Interviewer: The target is a DUF4920 domain-containing protein from Bacteroidota, with this sequence: MKKSLFLCFAVAVFASCGDAKKENADPTKPEAPKVDTTLSYFGDTISTDGAVPVAEVMGKMRGLDSLAMKVTGTINGVCQKKGCWMEMDLGNEQSMRVTFKDYAFFVPKDASGKTVYIDGFAYLDTTSVAELRHYAEDAGESKAEIEKITEPEIELSFEARGVIIKK

The starting design is an 87-residue minibinder: MDKRYIEELVDEVYERLKNGKGEVIIPIFPKELLKDEDQDFFIAALYAGLKDNKEFRYYFRELLRKGEELDIEFKDDKLHVRIVKER

Backbone model:
């Protein structure tokens, strides 16, 4: 009786096959940036990082006519025609008017009450006494009414290149 | 969309409205400025341009005080701008 080759060599080390196809991401490859599906994006791509509360915008301008900023706050009005502009709540019944760069994008009409992030330029939109008097003349106001116009109107405004609205 | 064209149209619309017209009709032109043919987007750009114009904003406050508002639509290949009663 000759020795038989023990073909019991079939090692049941199937342990190997646990690598079932966790072909997830390639670990040597940087992951793509994650998109937050609770956010809506408009215009240029921006992030929420480093945003300044809208109530602080005037203080940060400190006599500048304009300032590049990222700002966050609450939308308190949207153009009901086509979402063409919006207003952000400054508090004290005041608002900051927000328009969109080059008229290239707009926001949903139902965005009032939502949290928003905007990136672009804050600016002071000043209408001089001379301009106001001219507008009042064109509107047919009396000389007495026009003479009461003695102070400029100053409006805080913002031109946004990109907008994020929290759903 | 040409921002300059929108700004010029805003000035024309305002000048004609302040002369007491209740409706302003602007021919659509040139057609190459409407290549995407998205009339809603063009109307939105016009509303936005009007809002950027300081003199128009003064005028618009007076409309709202009277219970009036602006309506802009395309009709018969023309841009119609009307003063209407606010609902």
């Amino acid at each position: 009786m000759k020795k038989s080759l023990f073909l019991c060599f079939a090692v049941a080390v199937f342990a190997s096959c646990g690598d079932a196809k966790k072909e997830n991401a390639d670990p040597t490859k940087p992951e793509a940036p994650k998109v937050d599906t609770t956010l809506s994006y408009f215009g240029d791509t921006i992030s929420t990082d480093g945003a300044v509360p809208v109530a602080e915008v005037m203080g940060k301008m400190r006599g500048l006519d304009s300032l590049a900023m990222k700002v966050t706050g609450t939308i308190n009005g949207v153009c009901q025609k086509k979402g063409c502009w919006m207003e952000m709540d400054l508090g004290n019944e005041q608002s900051m008017r927000v328009t969109f760069k080059d008229y290239a994008f707009f926001v949903p009409k139902d965005a009032s009450g939502k949290t928003v992030y905007i990136d672009g330029f804050a600016y002071l939109d000043t209408t001089s006494v001379a301009e106001l008097r001219h507008y009042a003349e064109d509107a047919g106001e009396s000389k007495a009414e026009i003479e009461k116009i003695t102070e400029p109107e100053i409006e805080l405004s913002f031109e946004a290149r990109g907008v994020i609205i929290k759903k | 969309m040409d921002k300059r064209y929108i700004e010029e149209l805003v000035d024309e619309v305002y000048e004609r409205l302040k002369n007491g017209k209740g409706e302003v009709i602007i021919p659509i032109f040139p057609k190459e400025l409407l290549k995407d043919e998205d009339q809603d987007f063009f109307i939105a750009a016009l509303y936005a341009g009007l809002k950027d114009n300081k003199e128009f904003r003064y005028y618009f406050r007076e409309l709202l005080r009277k219970g009036e508002e602006l309506d802009i639509e395309f009709k018969d290949d023309k841009l119609h701008v009307r003063i209407v009663k606010e609902r």

How does it sit on the target?

Designer: Mostly through its third and fourth helices. On helix 3, Phe41, Ala44, Tyr47 and Ala48 lie against target loops carrying Lys82, Cys84, Tyr103 and Phe106. On helix 4, Tyr58 rests against a target helix, while Lys54, Arg57 and Arg61 form salt bridges with acidic target residues. All the structures and outcomes here come from computation, not from experiment.

Interviewer: What happens with leucine in place of both Ala48 and Lys51 on the binder?

Designer: Predicted affinity is lower. Leu48 trades the target's Cys84 for Thr99, and Leu51 keeps the target's Trp85 but loses Arg97. The binder's Lys3 and Ile6 also come away from the target's Tyr103. Branched side chains may alter how helix 3 sits, though this variant cannot separate the two changes. The starting design remains the current lead.

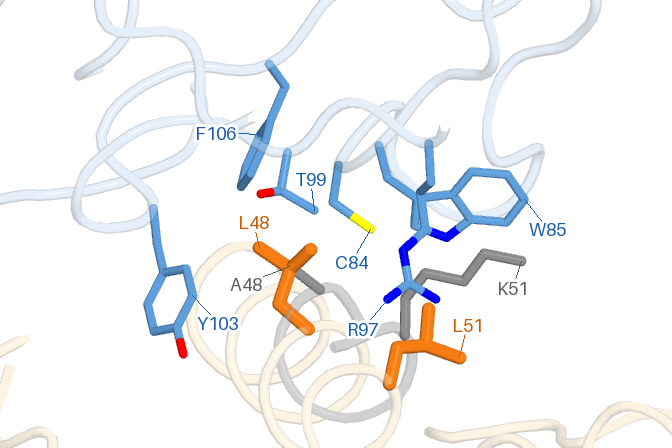
Leucine in place of binder Ala48 and Lys51, with old side chains gray, new ones orange and target residues, including Cys84, Trp85 and Tyr103, blue. Each close-up shows one of several predicted models, with close polar atoms joined by dashes; only those that persist from model to model count as bonds in the text.

Interviewer: And arginine in place of Asp52?

Designer: That is computed to be about neutral, and it is not kept. On helix 3, the aspartate forms a salt bridge with the target's Arg97 and hydrogen bonds with Thr99 and Tyr103. Arginine pairs with the target's Glu159 instead and keeps the bond to Thr99. With both charges available nearby, one salt bridge may simply replace another.

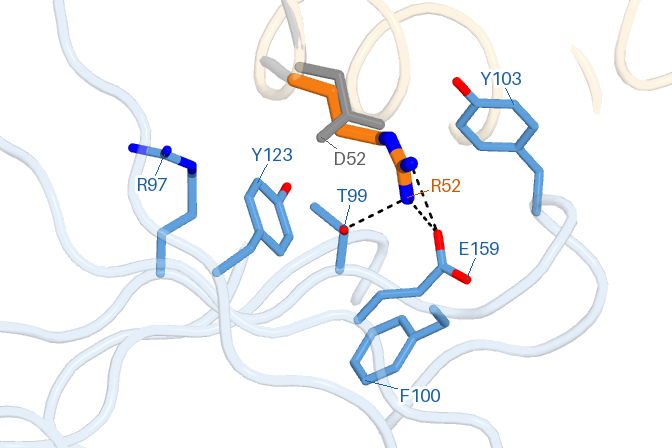
Arginine in place of binder Asp52, with target Arg97, Thr99, Tyr103 and Glu159.

Interviewer: What about glycine in place of Ala44?

Designer: Predicted affinity is higher, and this becomes the current lead. The alanine sits against the target's Lys82 and Phe106, whereas glycine only grazes them and Cys84. Elsewhere, the binder's Lys3 gains a salt bridge to the target's Glu159, and the binder's Leu70 loses a backbone hydrogen bond to the target's Lys81. Glycine usually costs helix stability, but removing the methyl group may let helix 3 settle better.

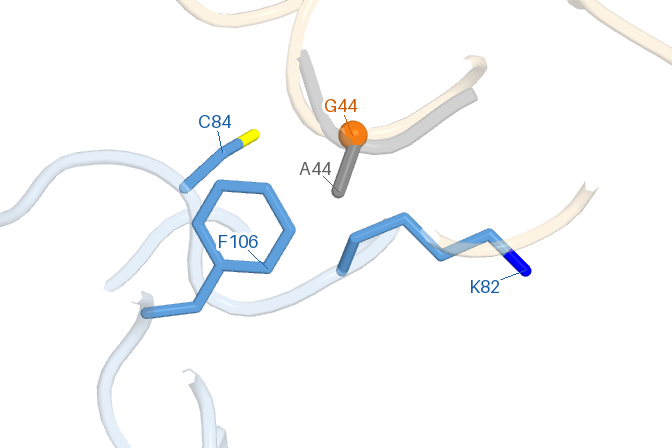
Glycine in place of binder Ala44, with target Lys82, Cys84 and Phe106.

Interviewer: How does asparagine in place of both Ala48 and Tyr58 fare?

Designer: It is computed to be strongly unfavorable. In the current lead, Ala48 touches the target's Cys84 and Tyr103, while Tyr58 covers the target's Leu132, Tyr135 and Ala136 and hydrogen bonds to Glu141. The variant cannot be placed reliably on the target, so its contacts are unknown. A small polar amide is probably a poor substitute at one or both of these largely nonpolar sites.

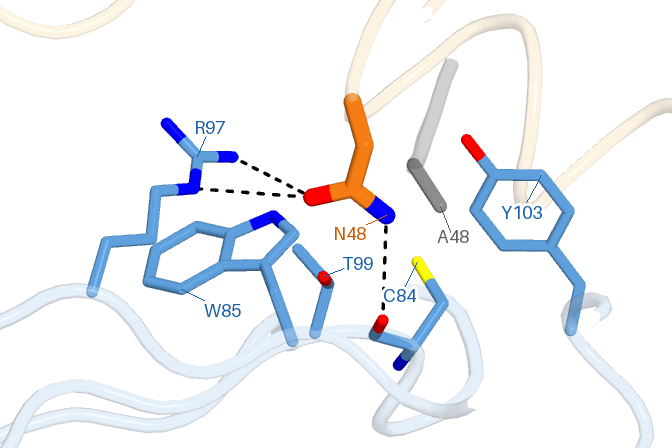
Asparagine in place of binder Ala48, with target Cys84, Trp85 and Tyr103.

Interviewer: What does lysine in place of Glu55 do?

Designer: It lowers predicted affinity, so the current lead stands. Either side chain lies against the target's Tyr135 from helix 4, and lysine removes a close approach of like charges with the target's Asp138. However, binder Ala48 loses target Cys84, and binder Asp52 loses its hydrogen bond to target Thr99. Those distant losses may matter, since the local contacts don't explain the result.

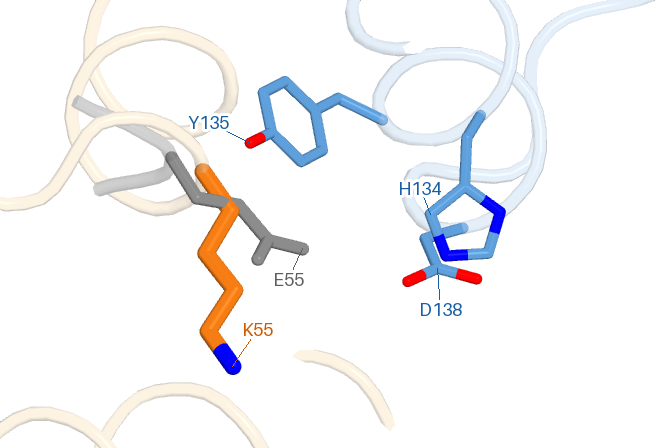
Lysine in place of binder Glu55, with target His134, Tyr135 and Asp138.

Interviewer: Suppose there is serine in place of Lys3, leucine in place of Phe41 and alanine in place of Glu55.

Designer: The combination is computed to be unfavorable. Ser3 still touches the target's Tyr103 but loses Asp102 and the bridge to Glu159. Leu41 reaches only the target's Phe106, where the aromatic ring also covered Ala104 and Phe105. Ala55 stays against the target's Tyr135. Both the lost charge pair and the smaller nonpolar contact could contribute.

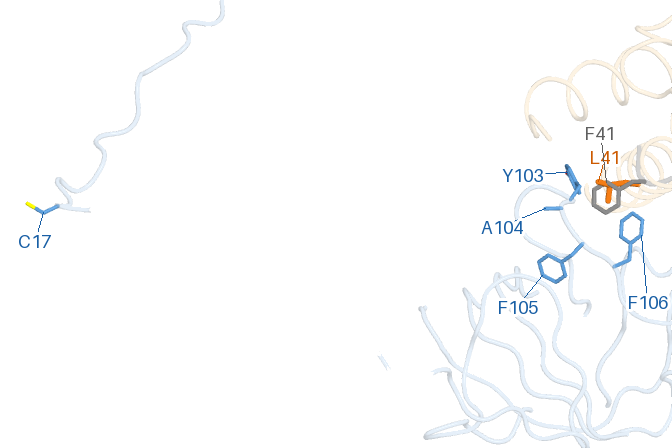
Leucine in place of binder Phe41, with target Ala104, Phe105 and Phe106.

Interviewer: And valine in place of Met1, arginine in place of Glu37 and lysine in place of Glu55?

Designer: Predicted affinity is higher, and all three changes join Gly44 in the current lead. Val1 brushes the target's Asp102 and Tyr103, where methionine had no lasting contact. Loop position 37 has none before or after. Lys55 lies against the target's Tyr135, and the binder's Tyr14 gains a hydrogen bond to the target's Asp138. Lys55 alone was computed to be unfavorable, so the gain appears to need at least one of its companions. A more positive binder may suit this acidic surface, but that is an inference.

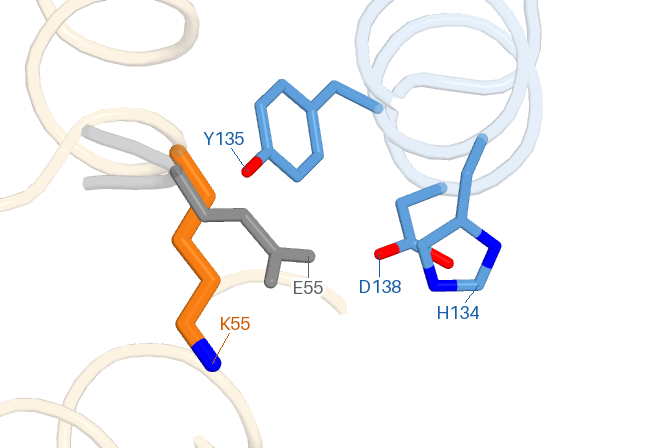
Lysine in place of binder Glu55, with target His134, Tyr135 and Asp138.

Interviewer: What about alanine in place of Gly49?

Designer: That change is computed to be unfavorable. Glycine on helix 3 scarcely meets the target's Tyr103, and alanine makes fuller contact. Yet binder Lys3 loses its bridge to target Glu159, and binder Tyr47 loses target Cys84. The added methyl group may act as a wedge, gaining one contact at the expense of others.

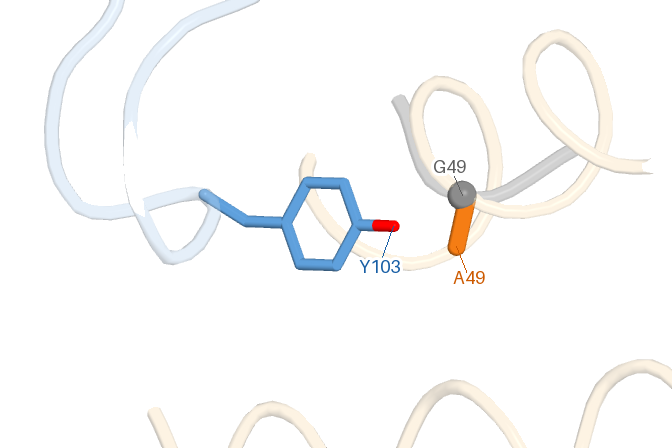
Alanine in place of binder Gly49, with target Tyr103.

Interviewer: How about tryptophan in place of Arg57?

Designer: Predicted affinity is far lower. From helix 4, arginine forms salt bridges with the target's Asp125 and Glu155, despite lying close to the target's positive Arg97. Tryptophan finds no stable contact. Its bulky, neutral ring cannot pair with those carboxylates, which probably accounts for much of the loss.

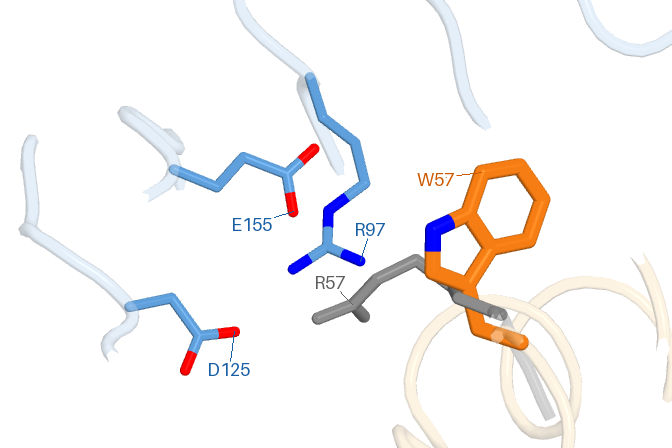
Tryptophan in place of binder Arg57, with target Arg97, Asp125 and Glu155.

Interviewer: What comes of glutamine in place of Lys3, proline in place of Lys18 and alanine in place of Glu69?

Designer: Together they lower predicted affinity. Each removes a salt bridge, to the target's Glu159, Asp138 and Lys81 respectively. Gln3 still lies against the target's Asp102 and Tyr103, but Pro18 and Ala69 fall out of contact. Proline may also disturb helix 1. How the cost divides among them is unclear.

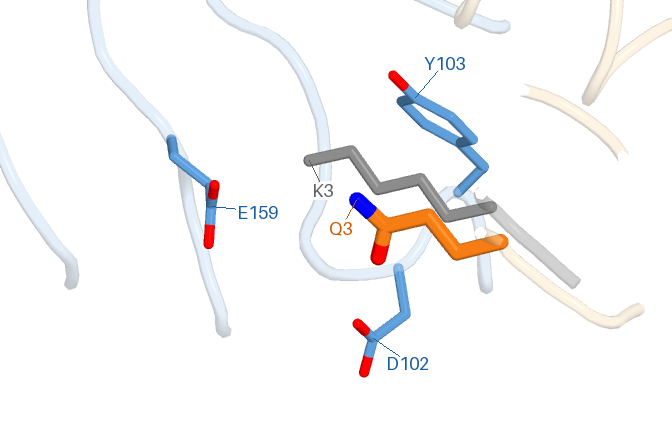
Glutamine in place of binder Lys3, with target Asp102, Tyr103 and Glu159.

Interviewer: And isoleucine in place of Lys3, lysine in place of Arg57 and asparagine in place of Leu70?

Designer: This variant is computed to be very unfavorable. Ile3 keeps only the target's Tyr103. Lys57 holds the target's Glu155 but not Asp125, and position 70 merely skims the target's Lys81 either way. The binder's Asp52 also loses the target's Tyr103. Arginine's broad guanidinium group may span two carboxylates better than lysine's amine, though the accompanying changes could share the blame.

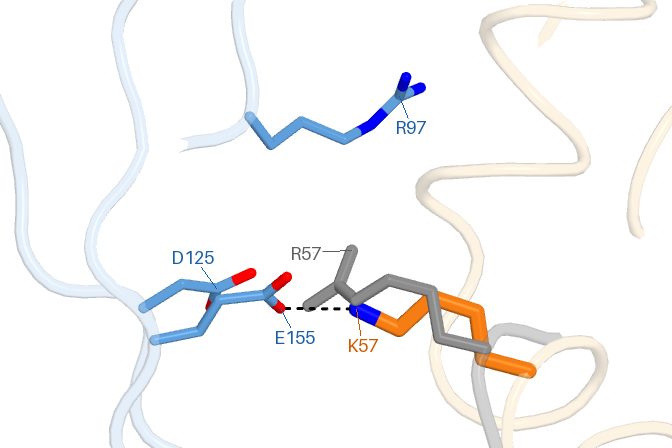
Lysine in place of binder Arg57, with target Arg97, Asp125 and Glu155.

Interviewer: Take threonine in place of Tyr14, phenylalanine in place of Tyr47 and glutamine in place of Lys54.

Designer: Predicted affinity is lower. Thr14 no longer reaches the target's Asp138, and Phe47 keeps the target's Lys81 but loses Cys84. Gln54 preserves the hydrogen bond to the backbone of target Thr126 and adds one to Asp125, but being neutral it gives up the salt bridge to target Glu131. Any of these losses could matter.

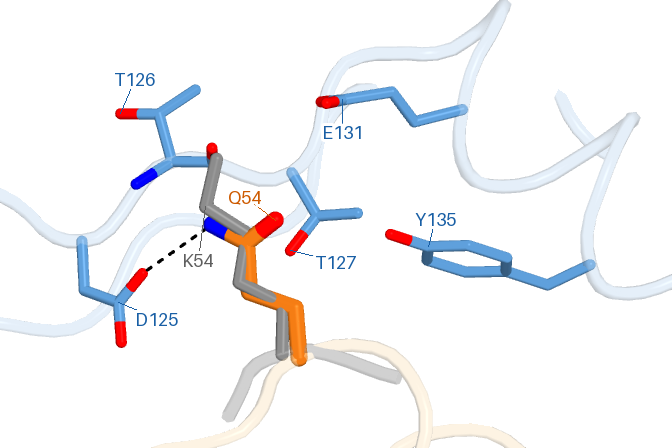
Glutamine in place of binder Lys54, with target Asp125, Thr126 and Glu131.

Interviewer: What does alanine in place of Lys51 do?

Designer: Predicted affinity is essentially unchanged, and the current lead keeps lysine. The long side chain lies along the target's Trp85 and Arg97, while alanine touches just Trp85. The contact with Arg97, another positive residue, seems to add little.

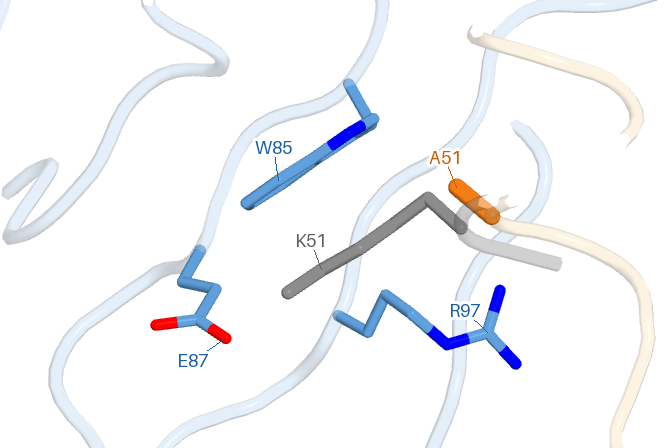
Alanine in place of binder Lys51, with target Trp85, Glu87 and Arg97.

Interviewer: And alanine in place of Lys18?

Designer: It is computed to be roughly neutral and is not carried forward. The salt bridge from helix 1 to the target's Asp138 disappears, leaving a faint touch. Surface salt bridges often yield little because water solvates the separate charges well, and that may apply here.

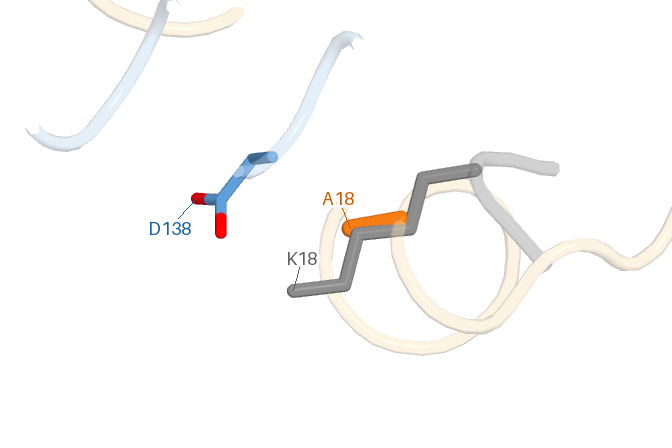
Alanine in place of binder Lys18, with target Asp138.

Interviewer: What about arginine in place of Tyr14, serine in place of Asp40 and arginine in place of Glu69?

Designer: Predicted affinity is much lower. Neither arginine engages the target, so the hydrogen bond to its Asp138 and the salt bridge to its Lys81 are gone. Ser40 offers the target's Lys82 a hydrogen bond where there was a salt bridge. These adjacent lysines probably prefer acidic partners, although no single change is isolated.

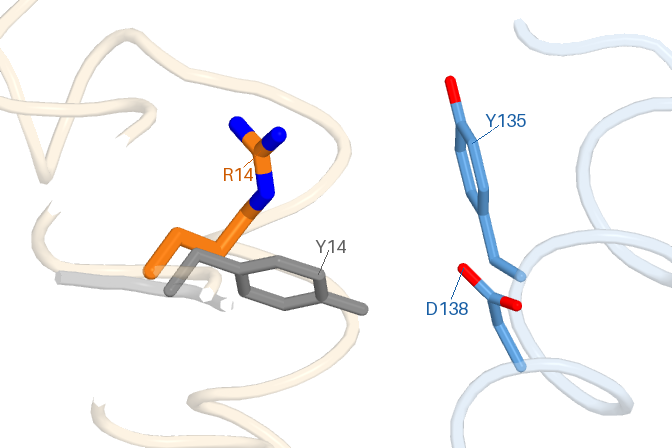
Arginine in place of binder Tyr14, with target Tyr135 and Asp138.

Interviewer: How do threonine in place of Phe29 and valine in place of Glu62 fare?

Designer: The pair is computed to be favorable, and both enter the current lead. Loop position 29 has no persistent target contact in either form. Glu62 has none in the previous lead either, but valine there rests against the target's Ala139 and Glu141, and the binder's Arg65 gains a salt bridge to that glutamate. Replacing an acid with a nonpolar group may let this part of helix 4 engage, though a contribution from Thr29 cannot be excluded.

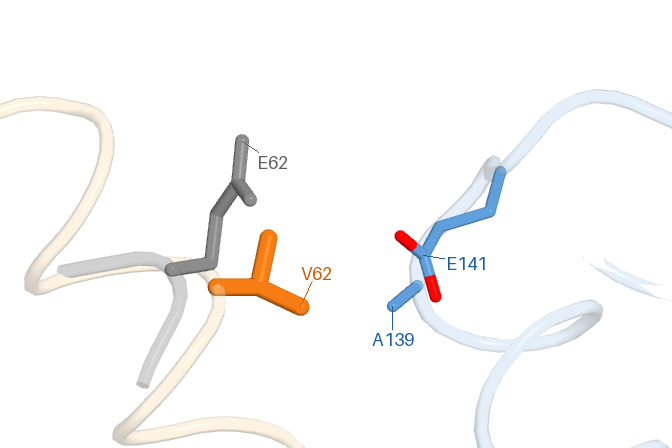
Valine in place of binder Glu62, with target Ala139 and Glu141.

Interviewer: Which design is best overall?

Designer: The one carrying Val1, Thr29, Arg37, Gly44, Lys55 and Val62. Its predicted affinity is far higher than the starting design's, and its interface is modelled with confidence. Its sequence is: VDKRYIEELVDEVYERLKNGKGEVIIPITPKELLKDRDQDFFIGALYAGLKDNKKFRYYFRVLLRKGEELDIEFKDDKLHVRIVKER

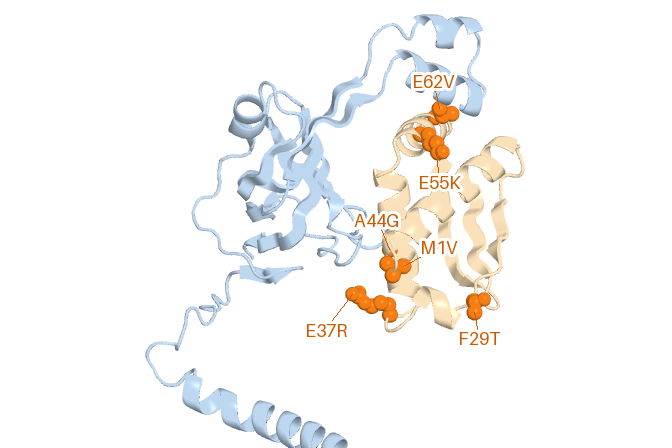
The final complex, with the target pale blue, the binder pale orange and side chains that differ from the start as orange spheres.

Interviewer: So what does this target want from a binder?

Designer: On helix 4, the predictions favor arginine at 57, bridging the target's Asp125 and Glu155. With less certainty, because the changes came in groups, they favor tyrosine at 58, lysine at 54 and a small nonpolar residue at 62.

On helix 3, they favor glycine over alanine at both 44 and 49. Grouped changes also point to alanine at 48, an aromatic ring at 41, and acids at 40 and at strand position 69 facing the target's Lys82 and Lys81. On helix 1 they point to lysine at 3 and tyrosine at 14. Binder positions 18 and 51 tolerate alanine, and 52 tolerates arginine, while lysine at 55 appears in a favorable variant only alongside other changes.

The predictions argue against adding bulk where helix 3 meets the target's loops, trimming the aromatic contacts, or removing the charges that face the target's acidic strands and paired lysines.